# Side-chain substitutions in a nanobody against a Suillus DRBM domain-containing protein

Our target was a DRBM domain-containing protein from Suillus, possibly a single domain of it.

Target sequence: MSGDNHPRMRLNNEFQRIYGSSAPNHVRWEVYSEGPPNASTWHATIFVDDQNYSYASAPTRGAARDAAAQQACERLRRDGSTGSN

Starting nanobody, numbered sequentially along the chain: QVQLQESGGGLVMTGGSLRLSCAVSGRTSTIRIVAWFRQAPGKEREFVSGMNLFIGITYSADSVKDRFTISRDKTKNTVYLQMNSLKPEDTAVYYCAAATRVTSLRDVKVENFDYWGQGTQVTVSS

Predicted starting complex, target first:
């Protein structure tokens, strides 16, 4: 695994930097599972201003959320520029 | 203080393409959204396409979303509007605008934009 230990924390910090206290009004998670109880797949999607921003799946809820957050951080690094210092 | 300079307008035939540029200068680190608006004779200024520069999300009006694409060149502080499959009803003055306080493309009203360019004329002939 090449990800960070705390991708959700990093993502929250970035959205707080961008949106301030209004960040919860701009960011929404959709998380659900499917498949049989002993072989479930968890899906996590992050929406920013109602647009699909990142998506991941994993065997556990936490892993799916962490992977989606990591992908969102990568997108912010690639696509965000004016706020970069 | 932010300055916006549009270029790339002109006369083009129906079905043709045109690329508008918006060069952004001054205190550019405070700009959150750059958007294109247009105003046809006798009509209100309307939103065309916008980009949130901090997160890279774009949004275009339904009437143009299949034909117009907004993009940017980070190294040149320039935002582009690629206009394809142009129609006579696209004839208008196109304005580039920048917002420093608005953080969402859901708030793309004229009054939310702090800086405006002079506009560039686009004329689509049949």
């Amino acid at each position: 695994m090449s990800g960070d230990n705390h991708p959700r924390m990093r993502l929250n910090n970035e959205f707080q930097r961008i949106y301030g206290s209004s960040a919860p009004n701009h960011v929404r998670w959709e998380v659900y599972s499917e498949g049989p109880p002993n072989a479930s797949t968890w899906h996590a999607t992050i929406f920013v201003d109602d647009q699909n921003y990142s998506y991941a799946s994993a065997p556990t809820r936490g892993a799916a959320r962490d992977a989606a957050a990591q992908q969102a951080c990568e997108r912010l690094r690639r696509d965000g520029s004016t706020g970069s210092n | 203080q932010v300055q916006l300079q549009e270029s790339g307008g002109g006369l083009v035939m129906t079905g043709g393409s045109l690329r508008l540029s918006c060069a952004v200068s001054g205190r550019t680190s405070t700009i959150r959204i750059v958007a294109w608006f247009r105003q046809a004779p006798g009509k209100e200024r309307e939103f065309v396409s916008g980009m949130n520069l901090f997160i890279g999300i774009t949004y275009s009006a339904d009437s143009v979303k299949d034909r117009f694409t907004i993009s940017r060149d980070k190294t040149k502080n320039t935002v582009y509007l690629q206009m394809n499959s142009l129609k006579p009803e696209d004839t208008a003055v196109y304005y580039c605008a920048a917002a420093t306080r608005v953080t969402s493309l859901r708030d793309v009203k004229v009054e939310n934009f702090d800086y405006w360019g002079q506009g560039t004329q686009v004329t689509v002939s049949s």

Every structure and binding outcome here is a computational prediction, and none was measured.

## 1. Position 103

We began in the nanobody's CDR3, changing threonine 103 to aspartate, and the substitution was predicted to be tolerated. Thr103 had rested against the target's Tyr19. Aspartate kept that contact and also reached the target's His26, adding packing and a hydrogen bond. A carboxylate is a reasonable partner for histidine, but the extra contact brought no clear gain, so the starting design remained the running best.

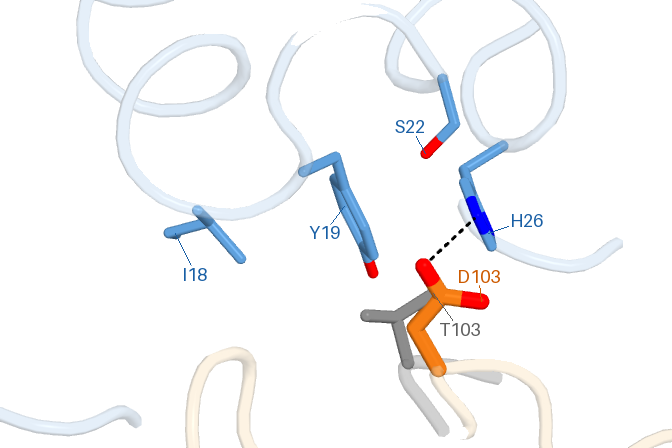
Threonine 103 to aspartate, with the old side chain in gray, the new one in orange, and target residues including Tyr19 and His26 in blue. The close-ups each come from a single predicted structure, whose polar contacts are dashed; the discussion ignores those that don't recur across predictions.

## 2. Positions 54 and 56

In CDR2, we changed phenylalanine 54 to tyrosine and glycine 56 to arginine. Predicted binding was weaker. Phe54 had lain against the target's Ile18 and Thr82, while Gly56 only grazed its Arg75 and Asp79. The candidate could not be placed reliably, so we had no new contacts to read. A long arginine may have crowded the glycine's space, but either substitution could have been responsible. Neither was kept.

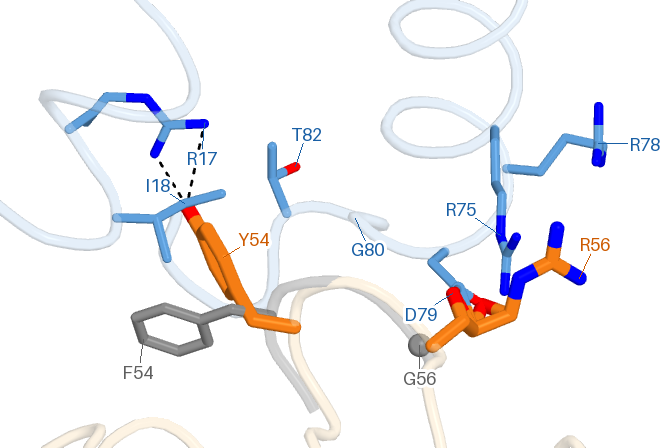
Phenylalanine 54 to tyrosine and glycine 56 to arginine, with target residues including Ile18, Arg75, Asp79 and Thr82.

## 3. Positions 55 and 58

With isoleucine 55 to valine and threonine 58 to serine, both in CDR2, the modelled interaction got stronger. Ile55 had nestled against the target's helical residues Ile18 and Leu76, with a backbone hydrogen bond to its Tyr53. Valine preserved all of this and also met the target's Tyr19. Ser58 retained threonine's backbone hydrogen bond to the target's Gln51.

Each side chain had lost a carbon, perhaps letting the loop settle more snugly, though we could not divide the credit. This candidate became the running best.

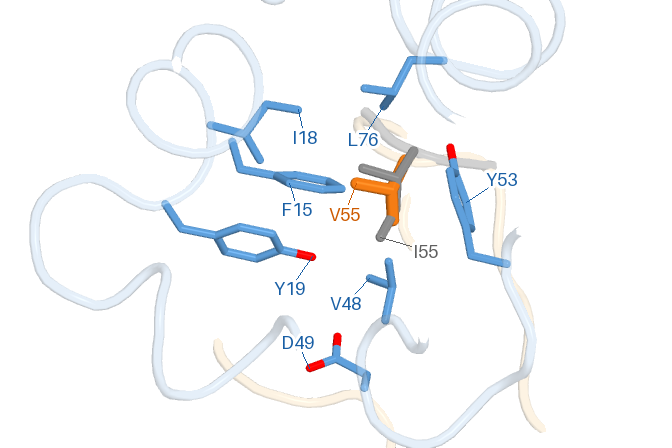
Isoleucine 55 to valine, with target residues including Ile18, Tyr19, Tyr53 and Leu76.

## 4. Position 55

Next came valine 55 to phenylalanine, and predicted binding was far weaker. Valine had fitted among the target's Ile18, Tyr19 and Leu76, whereas phenylalanine gave no dependable arrangement of the complex. Both side chains are hydrophobic, so the likely problem was shape: a rigid aromatic ring needs much more room. Valine stayed.

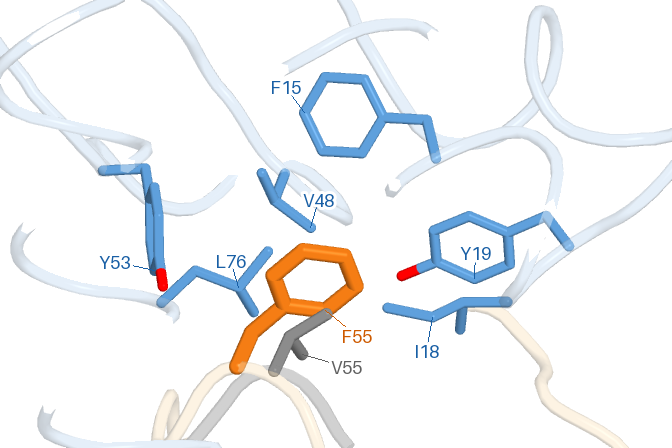
Valine 55 to phenylalanine, with target residues including Ile18, Tyr19 and Leu76.

## 5. Position 58

Changing serine 58 to leucine left predicted binding about the same. The hydrogen bond to the target's Gln51 survived, and the binder's Val55 picked up a contact with the target's Tyr53. Because the bond used the backbone of residue 58, it plausibly cared little whether the side chain was polar or greasy. The running best kept its serine.

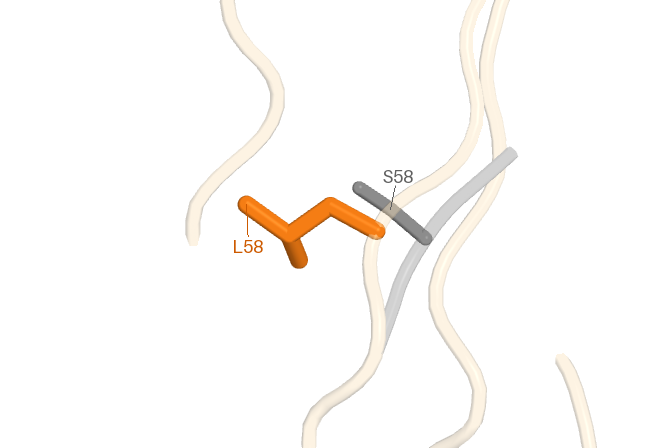
Serine 58 to leucine, with no target residue close enough to be drawn.

## 6. Position 112

Asparagine 112 to aspartate, in CDR3, was predicted to be neutral. Neither side chain made lasting contact with the target, so the added negative charge presumably had no partner to attract or repel. We did not carry it forward.

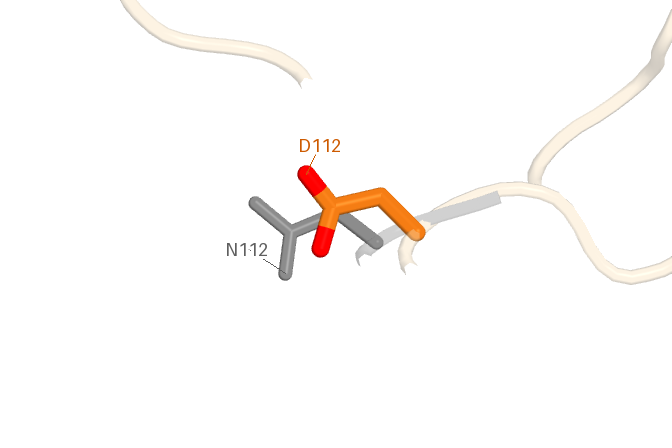
Asparagine 112 to aspartate, with no target residue near enough to appear.

## 7. Positions 32 and 54

We then paired arginine 32 to lysine, in CDR1, with phenylalanine 54 to leucine, and the modelled interaction held roughly steady. Arg32 had hydrogen-bonded to the backbone of the target's Ile18, and lysine let go of it. Leu54 gave up phenylalanine's packing against the target's Ser81, but kept the Ile18 contact and a bond between its own backbone and that of Ser81. Apparently neither the arginine's bond nor the aromatic ring was essential. The running best was unchanged.

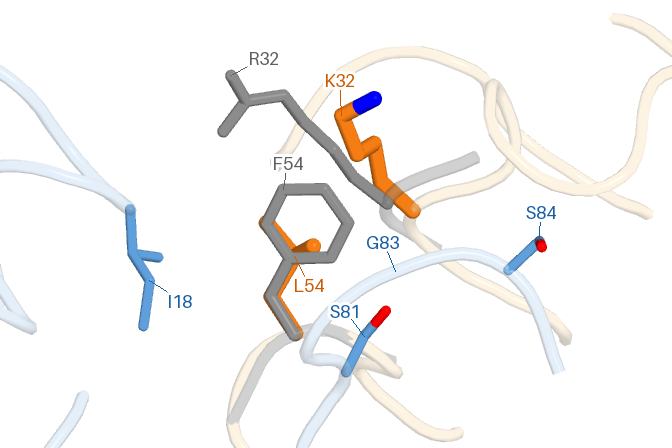
Phenylalanine 54 to leucine and arginine 32 to lysine, with the target's Ile18, Ser81, Gly83 and Ser84.

## 8. Positions 52 and 54

Asparagine 52 to aspartate and phenylalanine 54 to glutamine, both in CDR2, were together predicted to be severely damaging. Asn52 had sat at the fringe of the target's Tyr19 and Asp49, and Phe54 against its Ile18 and Ser81. No trustworthy placement emerged for this candidate. Repulsion between the new Asp52 and the target's Asp49 was one possibility, but we could not separate it from the loss of the ring. Both substitutions were dropped.

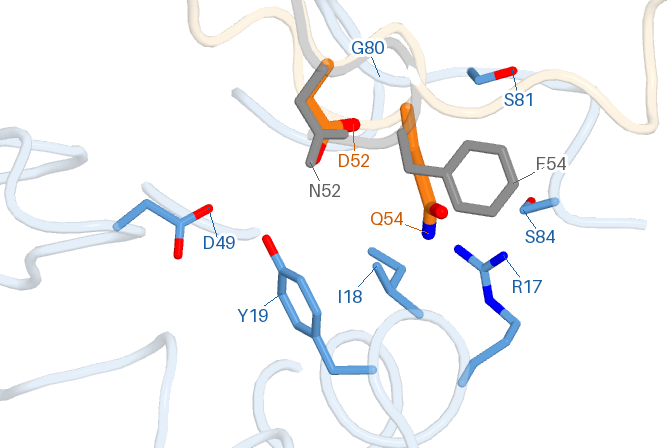
Phenylalanine 54 to glutamine and asparagine 52 to aspartate, laid onto the earlier design's pose, with target residues including Ile18, Tyr19, Asp49 and Ser81.

## 9. Positions 56 and 59

When we changed glycine 56 to tryptophan and tyrosine 59 to leucine in CDR2, the modelled interaction got weaker. Glycine had merely skimmed the target's Arg75, Asp79 and Gly80. Trp56 pressed against Asp79 and Gly80, bonding through its backbone to Arg75 and also to the backbone of Asp79. Residue 59 stayed at the edge of the target's Gln51.

Notice, though, that the binder's Leu53 lost its backbone hydrogen bond with the target's Ser81. Making room for the ring may have shifted the loop. We kept neither substitution.

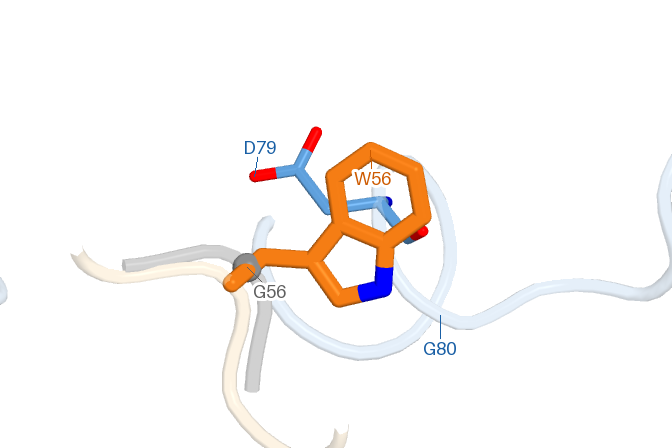
Glycine 56 to tryptophan, with the target's Asp79 and Gly80.

## 10. Positions 56 and 104

This candidate combined glycine 56 to asparagine with serine 104 to glycine in CDR3, and predicted binding was weaker. Asn56 leaned on the target's Asp79. Ser104 had brushed the target's His26 and Asp49, while glycine brushed only His26. Elsewhere, the binder's Val55, Val102 and Arg106 gained contacts with the target's Tyr53, Tyr19 and Asp50, respectively.

Those gains did not explain the decline. The CDR2 backbone may have needed glycine's freedom, or CDR3 may have become too flexible. The pair was set aside.

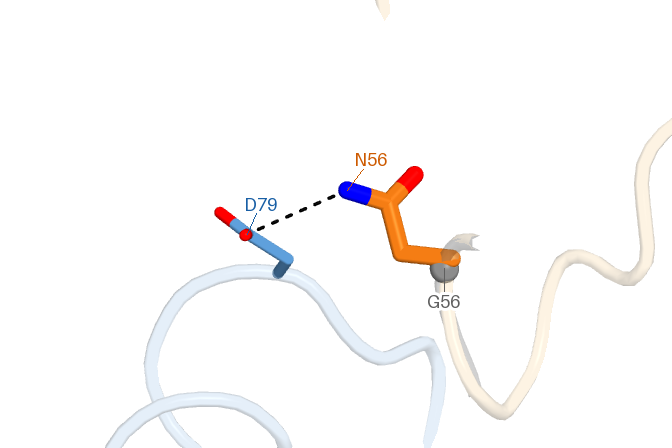
Glycine 56 to asparagine, with the target's Asp79.

## 11. Positions 54 and 104

Phenylalanine 54 to aspartate, together with serine 104 to aspartate, was predicted to be advantageous. Asp54 no longer packed against the target's Ser81, but held the backbone bond to it and the contact with Ile18. Asp104 made firmer contact with the target's His26 than serine had, although it lay near the like-charged Asp49. The binder's Arg106 now rested against that Asp49, and its Val55 against the target's Tyr53.

The nearby arginine may have softened the repulsion, but we could not credit either aspartate alone. Both entered the running best.

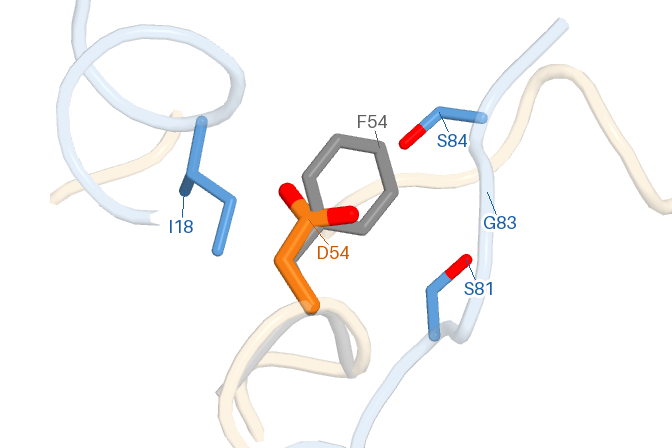
Phenylalanine 54 to aspartate, with the target's Ile18, Ser81, Gly83 and Ser84.

## 12. Positions 55 and 103

For valine 55 to tryptophan with threonine 103 to tyrosine, the modelled interaction got much weaker. Val55 had been surrounded by the target's Ile18, Tyr19, Tyr53 and Leu76, and Thr103 had touched the same Tyr19. With both rings present, the nanobody's position became uncertain. Our earlier phenylalanine at 55 made crowding by tryptophan the natural suspect, though Tyr103 may have contributed. The running best stood.

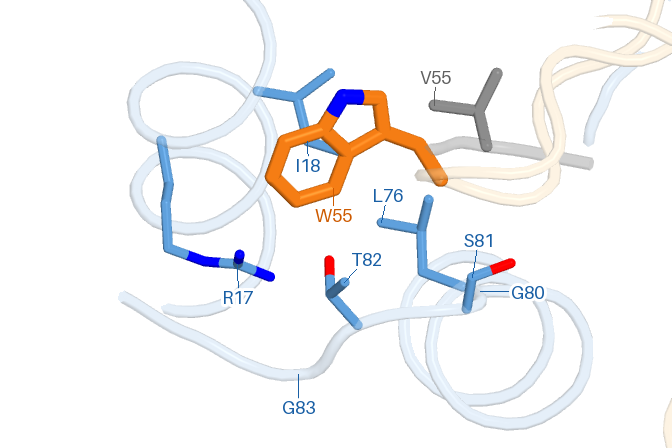
Valine 55 to tryptophan, with target residues including Ile18, Leu76 and Ser81.

## 13. Position 54

We reversed a charge with aspartate 54 to arginine, which was predicted to be damaging. Arginine kept the contact with the target's Ile18 and the backbone bond with its Ser81. The binder's Val55 lost touch with the target's Tyr53, while its Val102 gained Tyr19. These small shifts offered little explanation, though a long, positive side chain seemed less suited here than a short, negative one. Aspartate was retained.

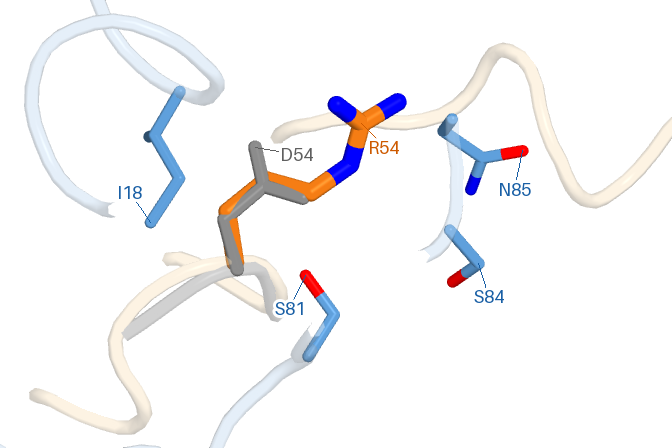
Aspartate 54 to arginine, with the target's Ile18, Ser81, Ser84 and Asn85.

## 14. Position 99

Alanine 99 to serine, in CDR3, made no appreciable difference to predicted binding. Neither residue engaged the target consistently, so the added hydroxyl probably had nothing to offer the interface. Alanine remained in the running best.

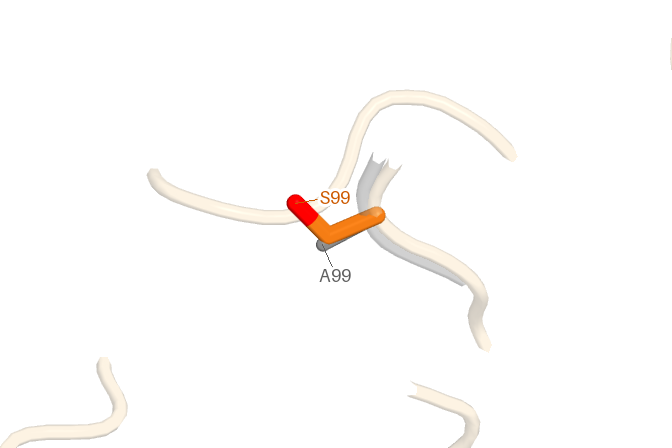
Alanine 99 to serine, with no target residue within drawing distance.

## 15. Position 59

We tried tyrosine 59 to leucine on its own, and predicted binding was stronger. Like tyrosine, leucine only grazed the target's Gln51, and the binder's Arg106 actually lost a hydrogen bond to the backbone of the target's Asn25. The contacts did not account for the gain. This substitution had also appeared in candidate 9, which pointed to Trp56 as the trouble there, although the surrounding sequence differed. Leu59 joined the running best.

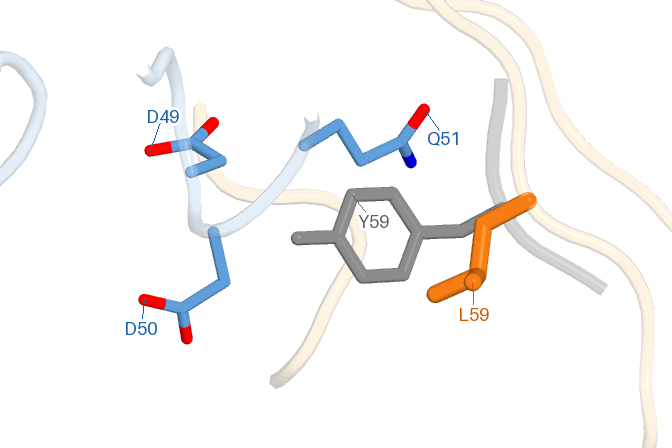
Tyrosine 59 to leucine, with the target's Asp49, Asp50 and Gln51.

## 16. Position 103

Threonine 103 to histidine was predicted to be tolerated, with no clear benefit. Histidine lay against the target's Tyr19 just as threonine had. Together with the earlier aspartate, this suggested that quite different polar side chains could supply that contact. We kept threonine.

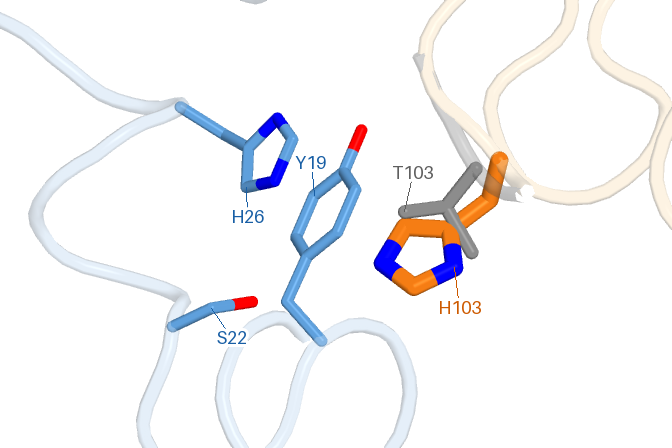
Threonine 103 to histidine, with the target's Tyr19, Ser22 and His26.

## What the predictions favored

Candidate 15 was the best overall, carrying Asp54, Val55, Ser58, Leu59 and Asp104. Its predicted binding was far stronger than the starting design's, and its interface was modelled with moderate confidence.

Final sequence: QVQLQESGGGLVMTGGSLRLSCAVSGRTSTIRIVAWFRQAPGKEREFVSGMNLDVGISLSADSVKDRFTISRDKTKNTVYLQMNSLKPEDTAVYYCAAATRVTDLRDVKVENFDYWGQGTQVTVSS

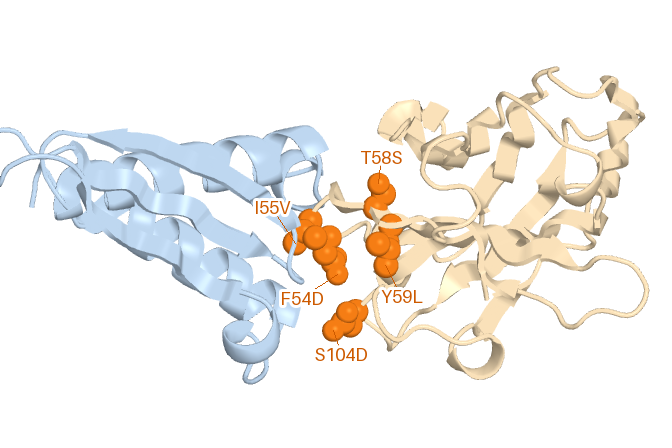
The whole final complex, with the target in pale blue, the binder in pale orange, and side chains that differ from the start as orange spheres.

So what did this target want? The predictions favored a compact hydrophobic residue at binder position 55, with valine tucked among the target's Ile18, Tyr19, Tyr53 and Leu76. Beside it, the binder's Ile57 covered the target's Val48, Asp49 and Tyr53. Backbone hydrogen bonds tied binder positions 54, 55 and 58 to the target's Ser81, Tyr53 and Gln51. Position 58 accepted varied side chains, while aspartate was preferred to arginine at 54, and leucine to tyrosine at 59.

In CDR3, the favored design had a modest polar residue at 103 against the target's Tyr19, aspartate at 104 against its His26, and Arg106 forming salt bridges with its Asp49 and Asp50. The framework's Arg72 and Lys74 bonded to the backbone of the target's Asp79 and Gly80. Like Ile57 and Arg106, they were never varied.

The predictions argued most clearly against an aromatic ring at binder position 55 and against arginine at 54. More tentatively, since the evidence came from paired substitutions, they favored keeping glycine at 56 and avoiding a negative charge at 52.